The target was the archaeal ParE toxin of the parDE type II toxin-antitoxin system.

Target sequence: MFALQLSRTAQRALDKLPPNIARKIFTHLEELKRDPYRPRPLVDIAPVAGSENMYRLRVGKLRVEYEVDEKINIIKLLKIFSKKRKSDYR

Starting antibody Fv, with heavy and light chains each numbered sequentially: VH: QVQLVQSGAEVKKPGSSVKVSCRASGGSFNNYAISWVRQAPGQGLEWMGGILPINGRTHYAQKFQGRVTITADASTSTAYMELSSLRSEDTAVYYCARALSKILSPRHFLPGALAYWGQGTLVTVSS VL: AIRMTQSPSSVSASVGDRVTITCRASQSVEILLAWYQQKPGKAPKLLIYSASYLQSGVPSRFSGSGSGTDFTLTISSLQPEDFATYYCQQSFYSEATFGPGTKVDIK

Predicted structure:
Amino acid sequence: MFALQLSRTAQRALDKLPPNIARKIFTHLEELKRDPYRPRPLVDIAPVAGSENMYRLRVGKLRVEYEVDEKINIIKLLKIFSKKRKSDYR
Amino acid sequence: QVQLVQSGAEVKKPGSSVKVSCRASGGSFNNYAISWVRQAPGQGLEWMGGILPINGRTHYAQKFQGRVTITADASTSTAYMELSSLRSEDTAVYYCARALSKILSPRHFLPGALAYWGQGTLVTVSS
Amino acid sequence: AIRMTQSPSSVSASVGDRVTITCRASQSVEILLAWYQQKPGKAPKLLIYSASYLQSGVPSRFSGSGSGTDFTLTISSLQPEDFATYYCQQSFYSEATFGPGTKVDIK
């Protein structure tokens, strides 16, 4: 099982979420820790184009970008952001 | 190894207060929520409240709001639960327990699953 | 506060029996439900977290399932050391809630 480590940016975003949304994120992150590579219920993920270690987890309208460091068994949460419009996607 | 060691049994009179301590060792104190859970004789488990030691944020069960105060002292890795205006119904074993998972957000109190438990402290309230 | 119920309140069973205990929440707790075992005079012991995940050191005869409001703890083949009281607990909300407990006794 992997441990979570939050960037300062991801931490600030998480802290600003409404409680009900934060609880949903926490539920998805708890499942992600078991296997950050395998898509499954609660783990709606895809690789980030152009990166071997970066992934994006979808939770409703929110996206969590993360990186896996297998050497120290850590999932690094890089940022948490919302999808507002299709033009906001990259 | 994570261990939680609680203060000893107490006998109290109705109307008084009790303060139970819970000293943690073998892990990071600040990074995990601490809960207090009681159990009256022959009864089930009752969650009373908890604290995030990293910032002192608390959440209390509605039943105990106004009578319970939970604090933490990071320098001694110790949590405290104080229950005031004691009644005979408050006779119980009081447990401290530490969450399994690390605090993800200190803004949002969540108790978590309780992986590590103290040995319990019997508080007897009688005249 | 979320109300939690458990069924049955008690069960008499023999060594080797399959025992099933259910837990129901008055509102969805998603998967944030834990199961505990408690023997007389001892602190509770965490068995299952996040509905279905086995805590370290817990025998594989214990399993959990469910999501939302309905959850099940199963002991596939009851052993002498499993006679105890079992509690569910939700941690989805800031105020945690335990179920009332299910006592598993020797028949």
């Amino acid at each position: 099982m992997f441990a979570l480590q939050l960037s300062r940016t991801a931490q600030r975003a998480l802290d600003k979420l409404p409680p009900n949304i934060a609880r949903k994120i926490f539920t998805h992150l708890e499942e992600l820790k078991r296997d950050p590579y395998r898509p499954r219920p609660l783990v709606d993920i895809a690789p980030v184009a152009g990166s071997e270690n970066m992934y994006r987890l979808r939770v409703g309208k929110l996206r969590v970008e993360y990186e896996v460091d297998e050497k120290i068994n850590i999932i690094k949460l890089l940022k948490i952001f919302s999808k507002k419009r299709k033009s906001d996607y990259r | 190894q994570v261990q939680l060691v609680q203060s000893g049994a107490e006998v109290k009179k109705p109307g008084s207060s009790v303060k139970v301590s819970c000293r943690a060792s073998g892990g990071s104190f600040n990074n995990y929520a601490i809960s207090w859970v009681r159990q009256a004789p022959g009864q089930g488990l009752e969650w009373m409240g908890g604290i995030l030691p990293i910032n002192g944020r608390t959440h209390y069960a509605q039943k105990f709001q106004g009578r319970v105060t939970i604090t933490a002292d990071a320098s001694t890795s110790t949590a405290y639960m104080e229950l005031s205006s004691l009644r005979s119904e408050d006779t119980a074993v009081y447990y401290c327990a530490r969450a399994l998972s690390k605090i993800l957000s200190p803004r949002h109190f969540l108790p978590g699953a309780l992986a590590y438990w103290g040995q319990g402290t019997l508080v007897t309230v009688s005249s | 506060a979320i109300r939690m119920t458990q069924s049955p309140s008690s069960v008499s069973a023999s060594v080797g029996d399959r025992v099933t205990i259910t837990c129901r929440a008055s509102q969805s707790v998603e998967i944030l439900l834990a199961w505990y075992q408690q023997k007389p005079g001892k602190a509770p012991k965490l068995l299952i977290y996040s509905a279905s995940y086995l805590q370290s050191g817990v025998p594989s005869r214990f399993s959990g399932s469910g999501s939302g409001t309905d959850f099940t703890l199963t002991i596939s083949s009851l052993q002498p050391e499993d006679f105890a009281t079992y509690y569910c607990q939700q941690s989805f909300y800031s105020e945690a809630t335990f179920g009332p407990g299910t006592k598993v006794d020797i028949k």

All structures and outcomes described here were computed predictions, and none was measured in an experiment.

## Heavy S105A

Heavy S105, in CDR-H3, packed against target L14 and F26 and hydrogen-bonded to target D15. The alanine mutant underperformed the starting design in silico. Alanine kept only the L14 contact, and nearby heavy H108 lost its packing on target D15 and F26, although heavy R107 gained a hydrogen bond to the D15 backbone. The serine hydroxyl probably helped seat this whole stretch of loop.

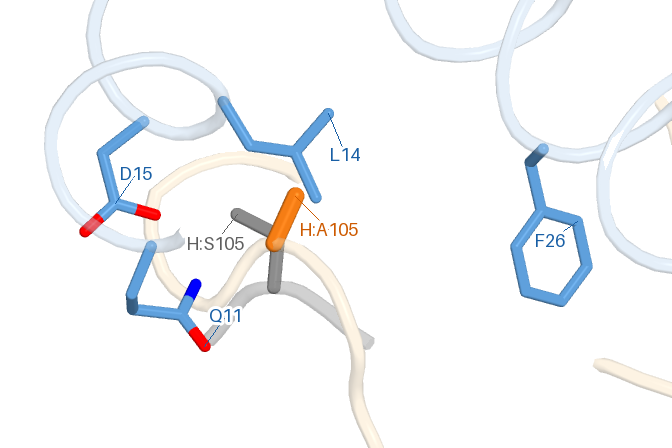
Heavy S105A, with the old side chain in gray, the new one in orange, and target Q11, L14, D15 and F26 in blue. Only one of the repeated predictions is pictured each time, with dashes for its possible hydrogen bonds; a bond that most other predictions lack is treated as absent in the text.

## Light Y53S

In CDR-L2, light Y53 hydrogen-bonded to target E31 and lay against target R34. With serine there, the design performed about the same in silico, and the starting design remained the current lead. Serine only grazed target M1 and R34, while heavy H108 traded its packing on target D15 for a hydrogen bond to the target L14 backbone. The tyrosine's contacts appeared dispensable.

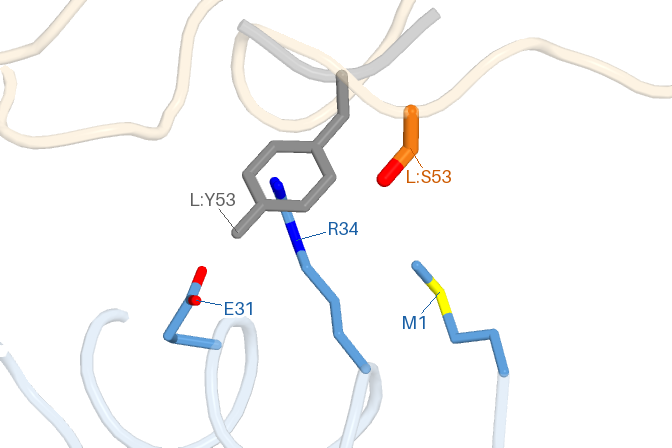
Light Y53S beside target M1, E31 and R34.

## Light Y49M

Light Y49, a framework residue resting on target M1, was changed to methionine. The prediction came out roughly level with the current lead, and the replacement was not kept. Methionine packed against target E30 instead, and heavy H108 lost its packing on target D15. One modest contact may simply have stood in for another.

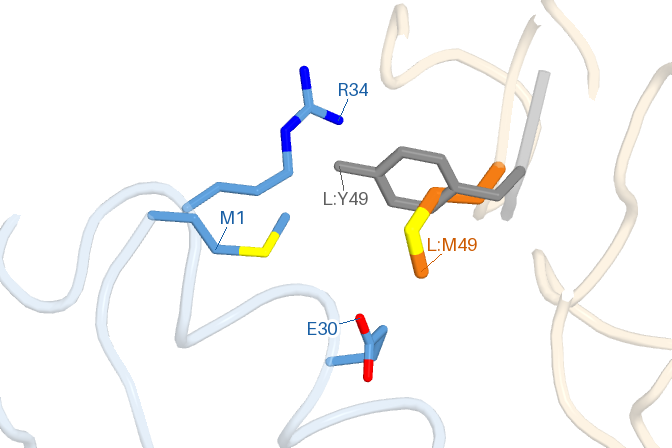
Light Y49M with target M1, E30 and R34.

## Light F92Q

Glutamine replaced light F92, whose ring lay against target R23 from CDR-L3. This mutant underperformed the current lead by a wide margin in silico and could not be placed reliably on the target. An aromatic ring offers arginine a broad, flat surface, which a flexible polar amide probably could not supply.

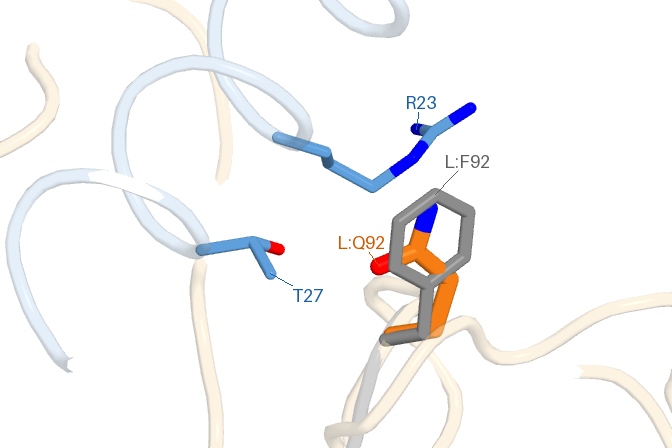
Light F92Q laid onto the earlier design's pose, with target R23 and T27.

## Heavy S105G

Glycine removed the side chain of heavy S105, the residue that touched target L14 and F26 and hydrogen-bonded to target D15. In silico, the mutant underperformed badly. Its binding geometry was uncertain, but glycine both lacks the hydroxyl and loosens the backbone, which might explain why it cost more than alanine.

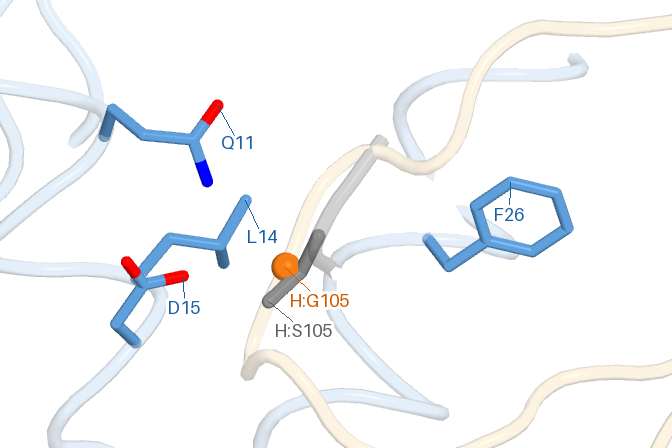
Heavy S105G among target Q11, L14, D15 and F26.

## Heavy L104V

Heavy L104 sat against target L4 and F26, with its backbone hydrogen-bonded to target Q11. Valine at this CDR-H3 position underperformed the current lead in silico. No dependable model of the complex emerged. Although still hydrophobic, valine is shorter and branches nearer the backbone, so it may have failed to reach this nonpolar patch.

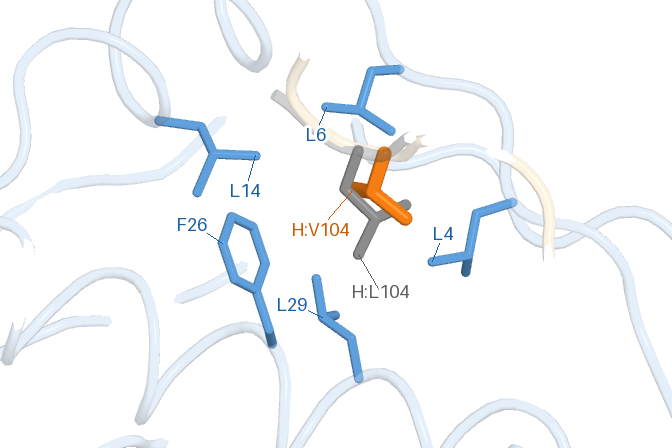
Heavy L104V facing target L4, L6, L14, F26 and L29.

## Heavy S101P

Proline took the place of heavy S101, a CDR-H3 residue that only brushed target E30 and K33. The mutant fell far below the current lead in silico, with no trustworthy placement. Such faint contacts did not explain the loss. Proline restricts the backbone and removes its amide hydrogen, so a distorted loop seemed the likelier cause.

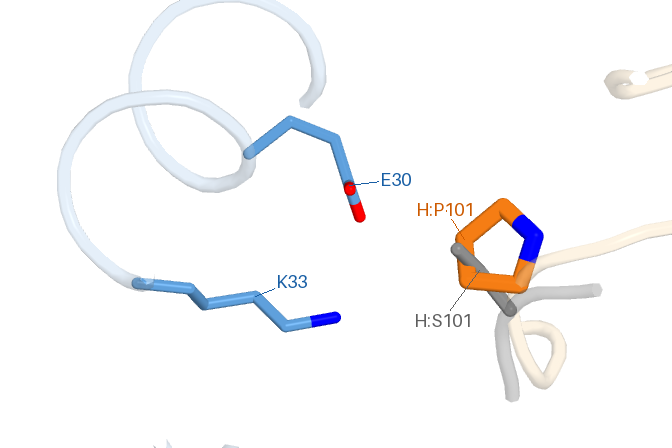
Heavy S101P near target E30 and K33.

## Heavy L110R

Heavy L110, further along CDR-H3, leaned on target R23 and F26. Its replacement by arginine underperformed severely in silico, leaving the new contacts unresolved. A positive charge would be poorly suited here, next to the target's own arginine and on a surface that leucine had covered with hydrocarbon.

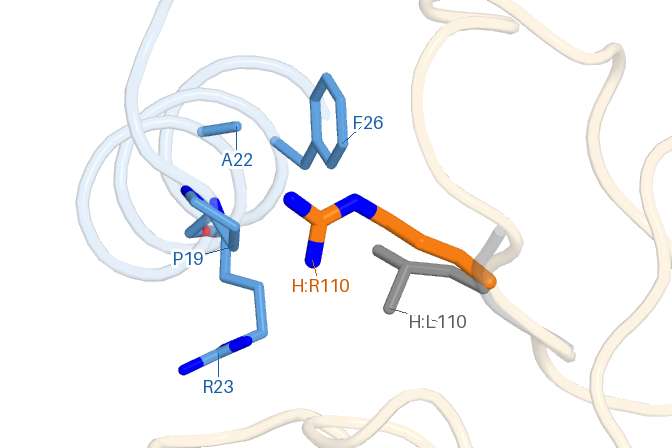
Heavy L110R superimposed on the earlier design's pose, with target P19, A22, R23 and F26.

## Light Y93R

Like its neighbour light F92, light Y93 packed against target R23. The arginine mutant greatly underperformed the current lead in silico, and its position on the target was uncertain. The replacement plausibly exchanged a favorable aromatic contact for repulsion between like charges.

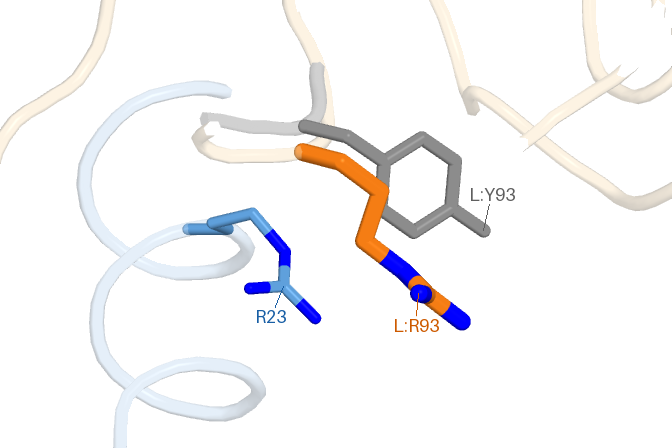
Light Y93R next to target R23.

## Heavy S105V

Valine was put in place of heavy S105, against target L14, F26 and D15. It underperformed heavily in silico and gave no reliable complex. Despite the hydrophobic neighbours, extra hydrocarbon did not help. Valine cannot reproduce the hydroxyl's bond to D15, and its branched side chain may also have crowded the site.

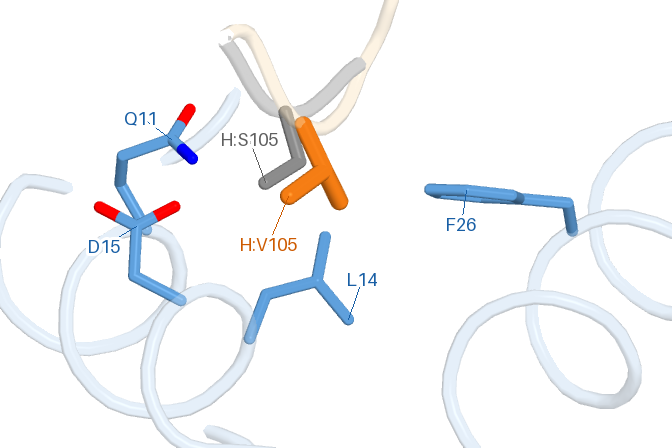
Heavy S105V with target Q11, L14, D15 and F26.

## Light Y53I

Light Y53, the partner of target E31 and R34, became isoleucine. In silico this mutant strongly underperformed the current lead, and no convincing arrangement was found. Because serine had been tolerated, losing the tyrosine's contacts could hardly be the whole reason. A branched, wholly nonpolar side chain may have fitted poorly in the loop or beside these charged residues.

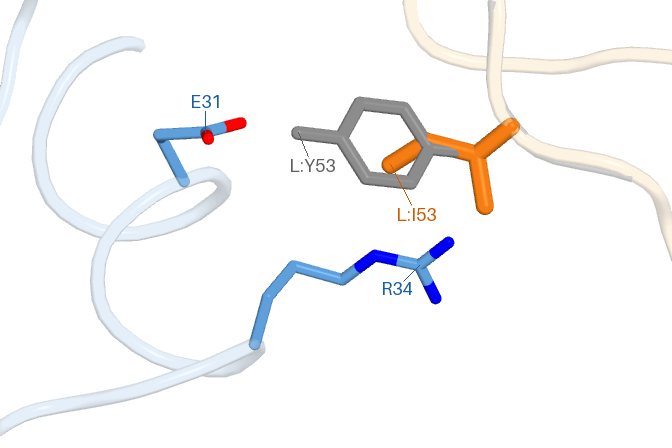
Light Y53I laid onto the earlier design's pose, beside target E31 and R34.

## Heavy S105K

This replacement put lysine at heavy S105, where serine hydrogen-bonded to target D15 and touched target L14 and F26. The mutant underperformed by a large margin in silico, without a credible binding geometry. Lysine could in principle pair with the aspartate, but it was probably too long for the space. Together with alanine, glycine and valine, it suggested a need for both small size and a hydroxyl.

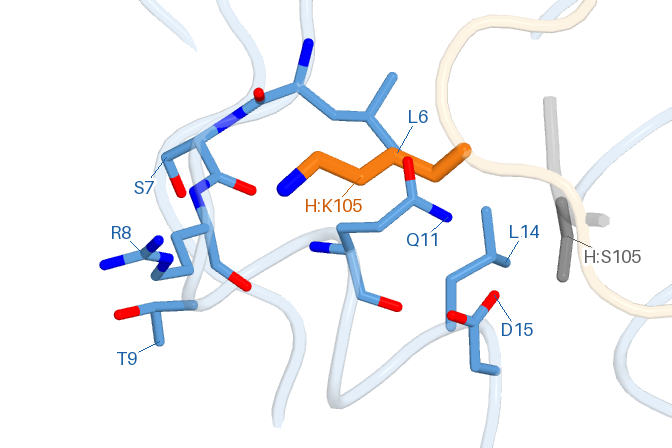
Heavy S105K overlaid on the earlier design's pose, with target residues including R8, Q11, L14 and D15.

## Light S50K

Light S50, in CDR-L2, made only glancing contact with target E30. Lysine there underperformed the current lead drastically in silico, and the complex could not be modelled with confidence. A nearby carboxylate was apparently not enough to justify a positive charge, perhaps because there was little room for the long side chain.

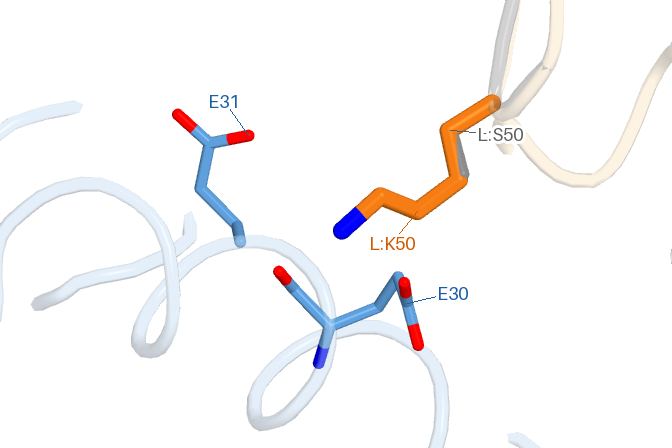
Light S50K set onto the earlier design's pose, with target E30 and E31.

## Heavy H108F

Heavy H108 packed against target D15, P19, A22 and F26 and hydrogen-bonded to the backbone of target L17. With phenylalanine at this CDR-H3 position, the design sharply underperformed in silico and had no well-defined placement. Phenylalanine retains a flat ring but is larger and lacks the ring nitrogens, so it may have left the target backbone without a polar partner.

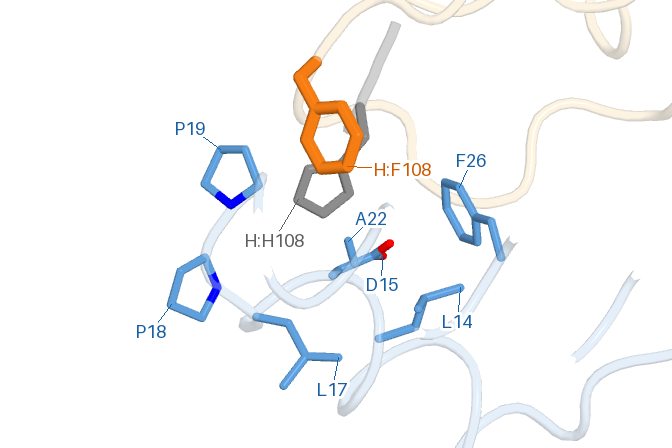
Heavy H108F among target L14, D15, L17, P18, P19, A22 and F26.

## Heavy R107I

Isoleucine replaced heavy R107, which rested against target D15 from CDR-H3. The mutant outperformed the starting design in silico and became the current lead.

Isoleucine still packed against D15, and the changes appeared elsewhere. Heavy S101 gained a hydrogen bond to target K33, heavy H108 gained one to the target L14 backbone, and light L32 met target T27. Meanwhile, heavy H108 lost its packing on target D15, and light E30 lost its hydrogen bond to target T27. The arginine had formed no salt bridge in the starting model, so its charge was probably expendable, and a less flexible residue may have helped the loop settle.

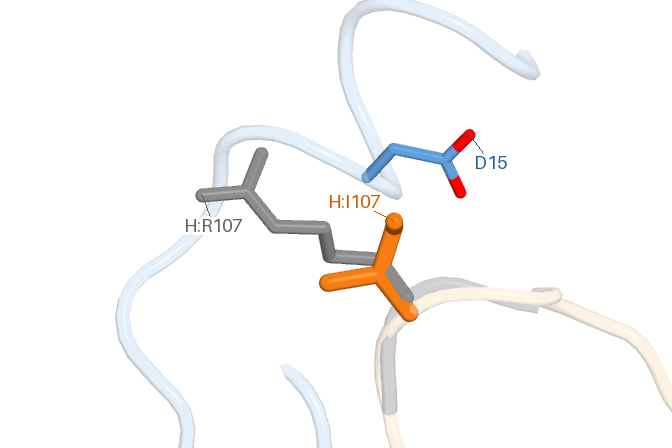
Heavy R107I beside target D15.

## Heavy P106L

With heavy R107I in place, leucine replaced the adjacent heavy P106, which had only skimmed target Q11 and D15. In silico the mutant outperformed the current lead and took its place, carrying both replacements forward.

Leucine packed against target Q11, and its backbone hydrogen-bonded to target D15. Heavy H108 picked up packing on target D15 and P19, as did light I31 on target E30, while heavy L110 came away from target R23 and light L32 from target T27. Unlike proline, leucine has a backbone amide hydrogen to donate, so the gain may have come from the main chain as well as the side chain.

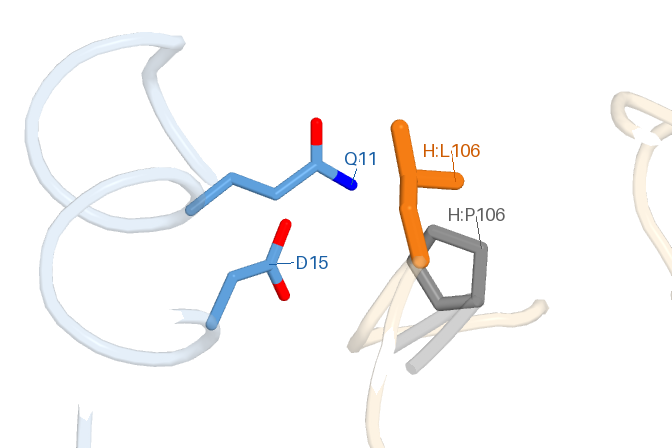
Heavy P106L with target Q11 and D15.

## Light E30G

In the current lead, light E30 of CDR-L1 packed against target T27, without the salt bridge to target K24 seen at the start. Glycine made little difference in silico and was not carried forward. It retained only a faint contact with T27, suggesting that the glutamate contributed little in this background.

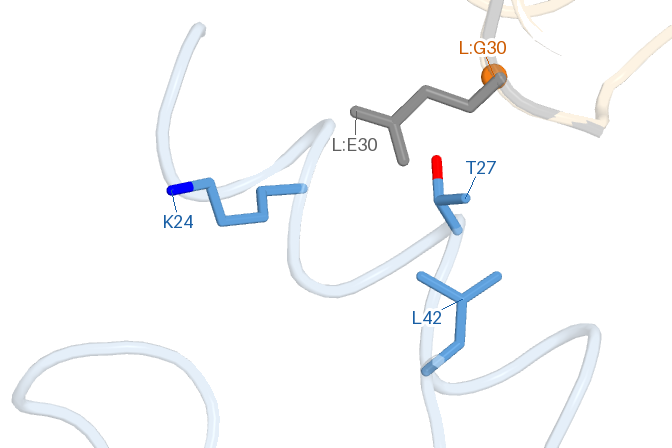
Light E30G near target K24, T27 and L42.

## Light I31L

Light I31, also in CDR-L1, nestled against target E30, E31 and L42. Its isomer leucine underperformed the current lead in silico. Leucine kept target L42 and reached target T27, but lost its packing against the glutamates. Since size and hydrophobicity hardly changed, the position of the branch probably determined the fit.

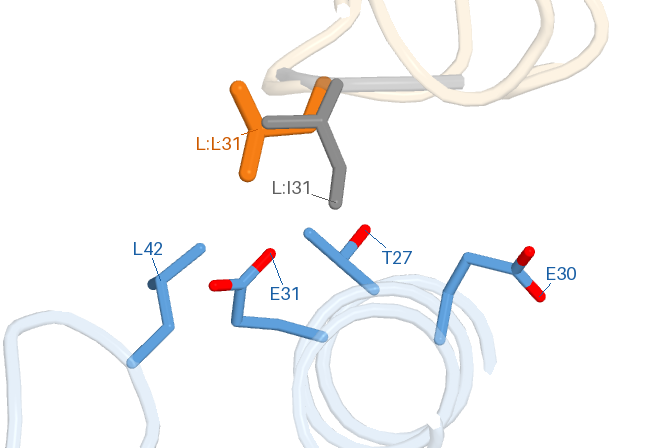
Light I31L with target T27, E30, E31 and L42.

## What the predictions favored

The best design was heavy P106L/R107I, which far outperformed the starting antibody in silico and had a confidently predicted interface.

Final sequence: VH: QVQLVQSGAEVKKPGSSVKVSCRASGGSFNNYAISWVRQAPGQGLEWMGGILPINGRTHYAQKFQGRVTITADASTSTAYMELSSLRSEDTAVYYCARALSKILSLIHFLPGALAYWGQGTLVTVSS VL: AIRMTQSPSSVSASVGDRVTITCRASQSVEILLAWYQQKPGKAPKLLIYSASYLQSGVPSRFSGSGSGTDFTLTISSLQPEDFATYYCQQSFYSEATFGPGTKVDIK

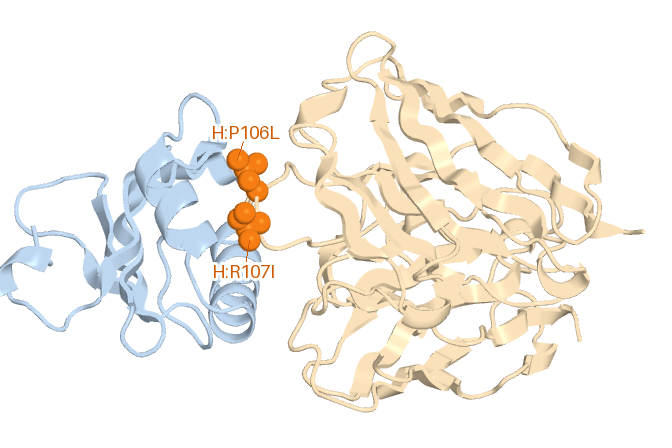
The whole final complex, with the target in pale blue, the binder in pale orange and the side chains of heavy P106L/R107I as orange spheres.

The predictions favored an interface built around CDR-H3. Leucine suited heavy 104, against target L4, L6 and F26, and heavy 110, against target F26. Beside this hydrophobic patch, the models preferred precise polar partners: a small hydroxyl at heavy 105 for target D15, and histidine at heavy 108 for the target backbone at L14, D15 and L17. Leucine at heavy 106 added packing on target Q11 and a backbone bond to D15, and isoleucine was preferred to arginine at heavy 107.

On the light chain, the models favored aromatic residues at 92 and 93 against target R23, and isoleucine at 31 against target E30, E31 and L42. Serine suited light 50 and heavy 101, which ended up hydrogen-bonded to target E30 and K33, respectively. Light 30, 49 and 53 each tolerated a replacement without benefiting from it.

The predictions argued against arginine near target R23, lysine in place of the serines facing target D15 and E30, proline at heavy 101, and isoleucine at light 53. Even the conservative heavy L104V and light I31L were disfavored, suggesting that predicted binding to this surface depended on side-chain shape as well as hydrophobicity.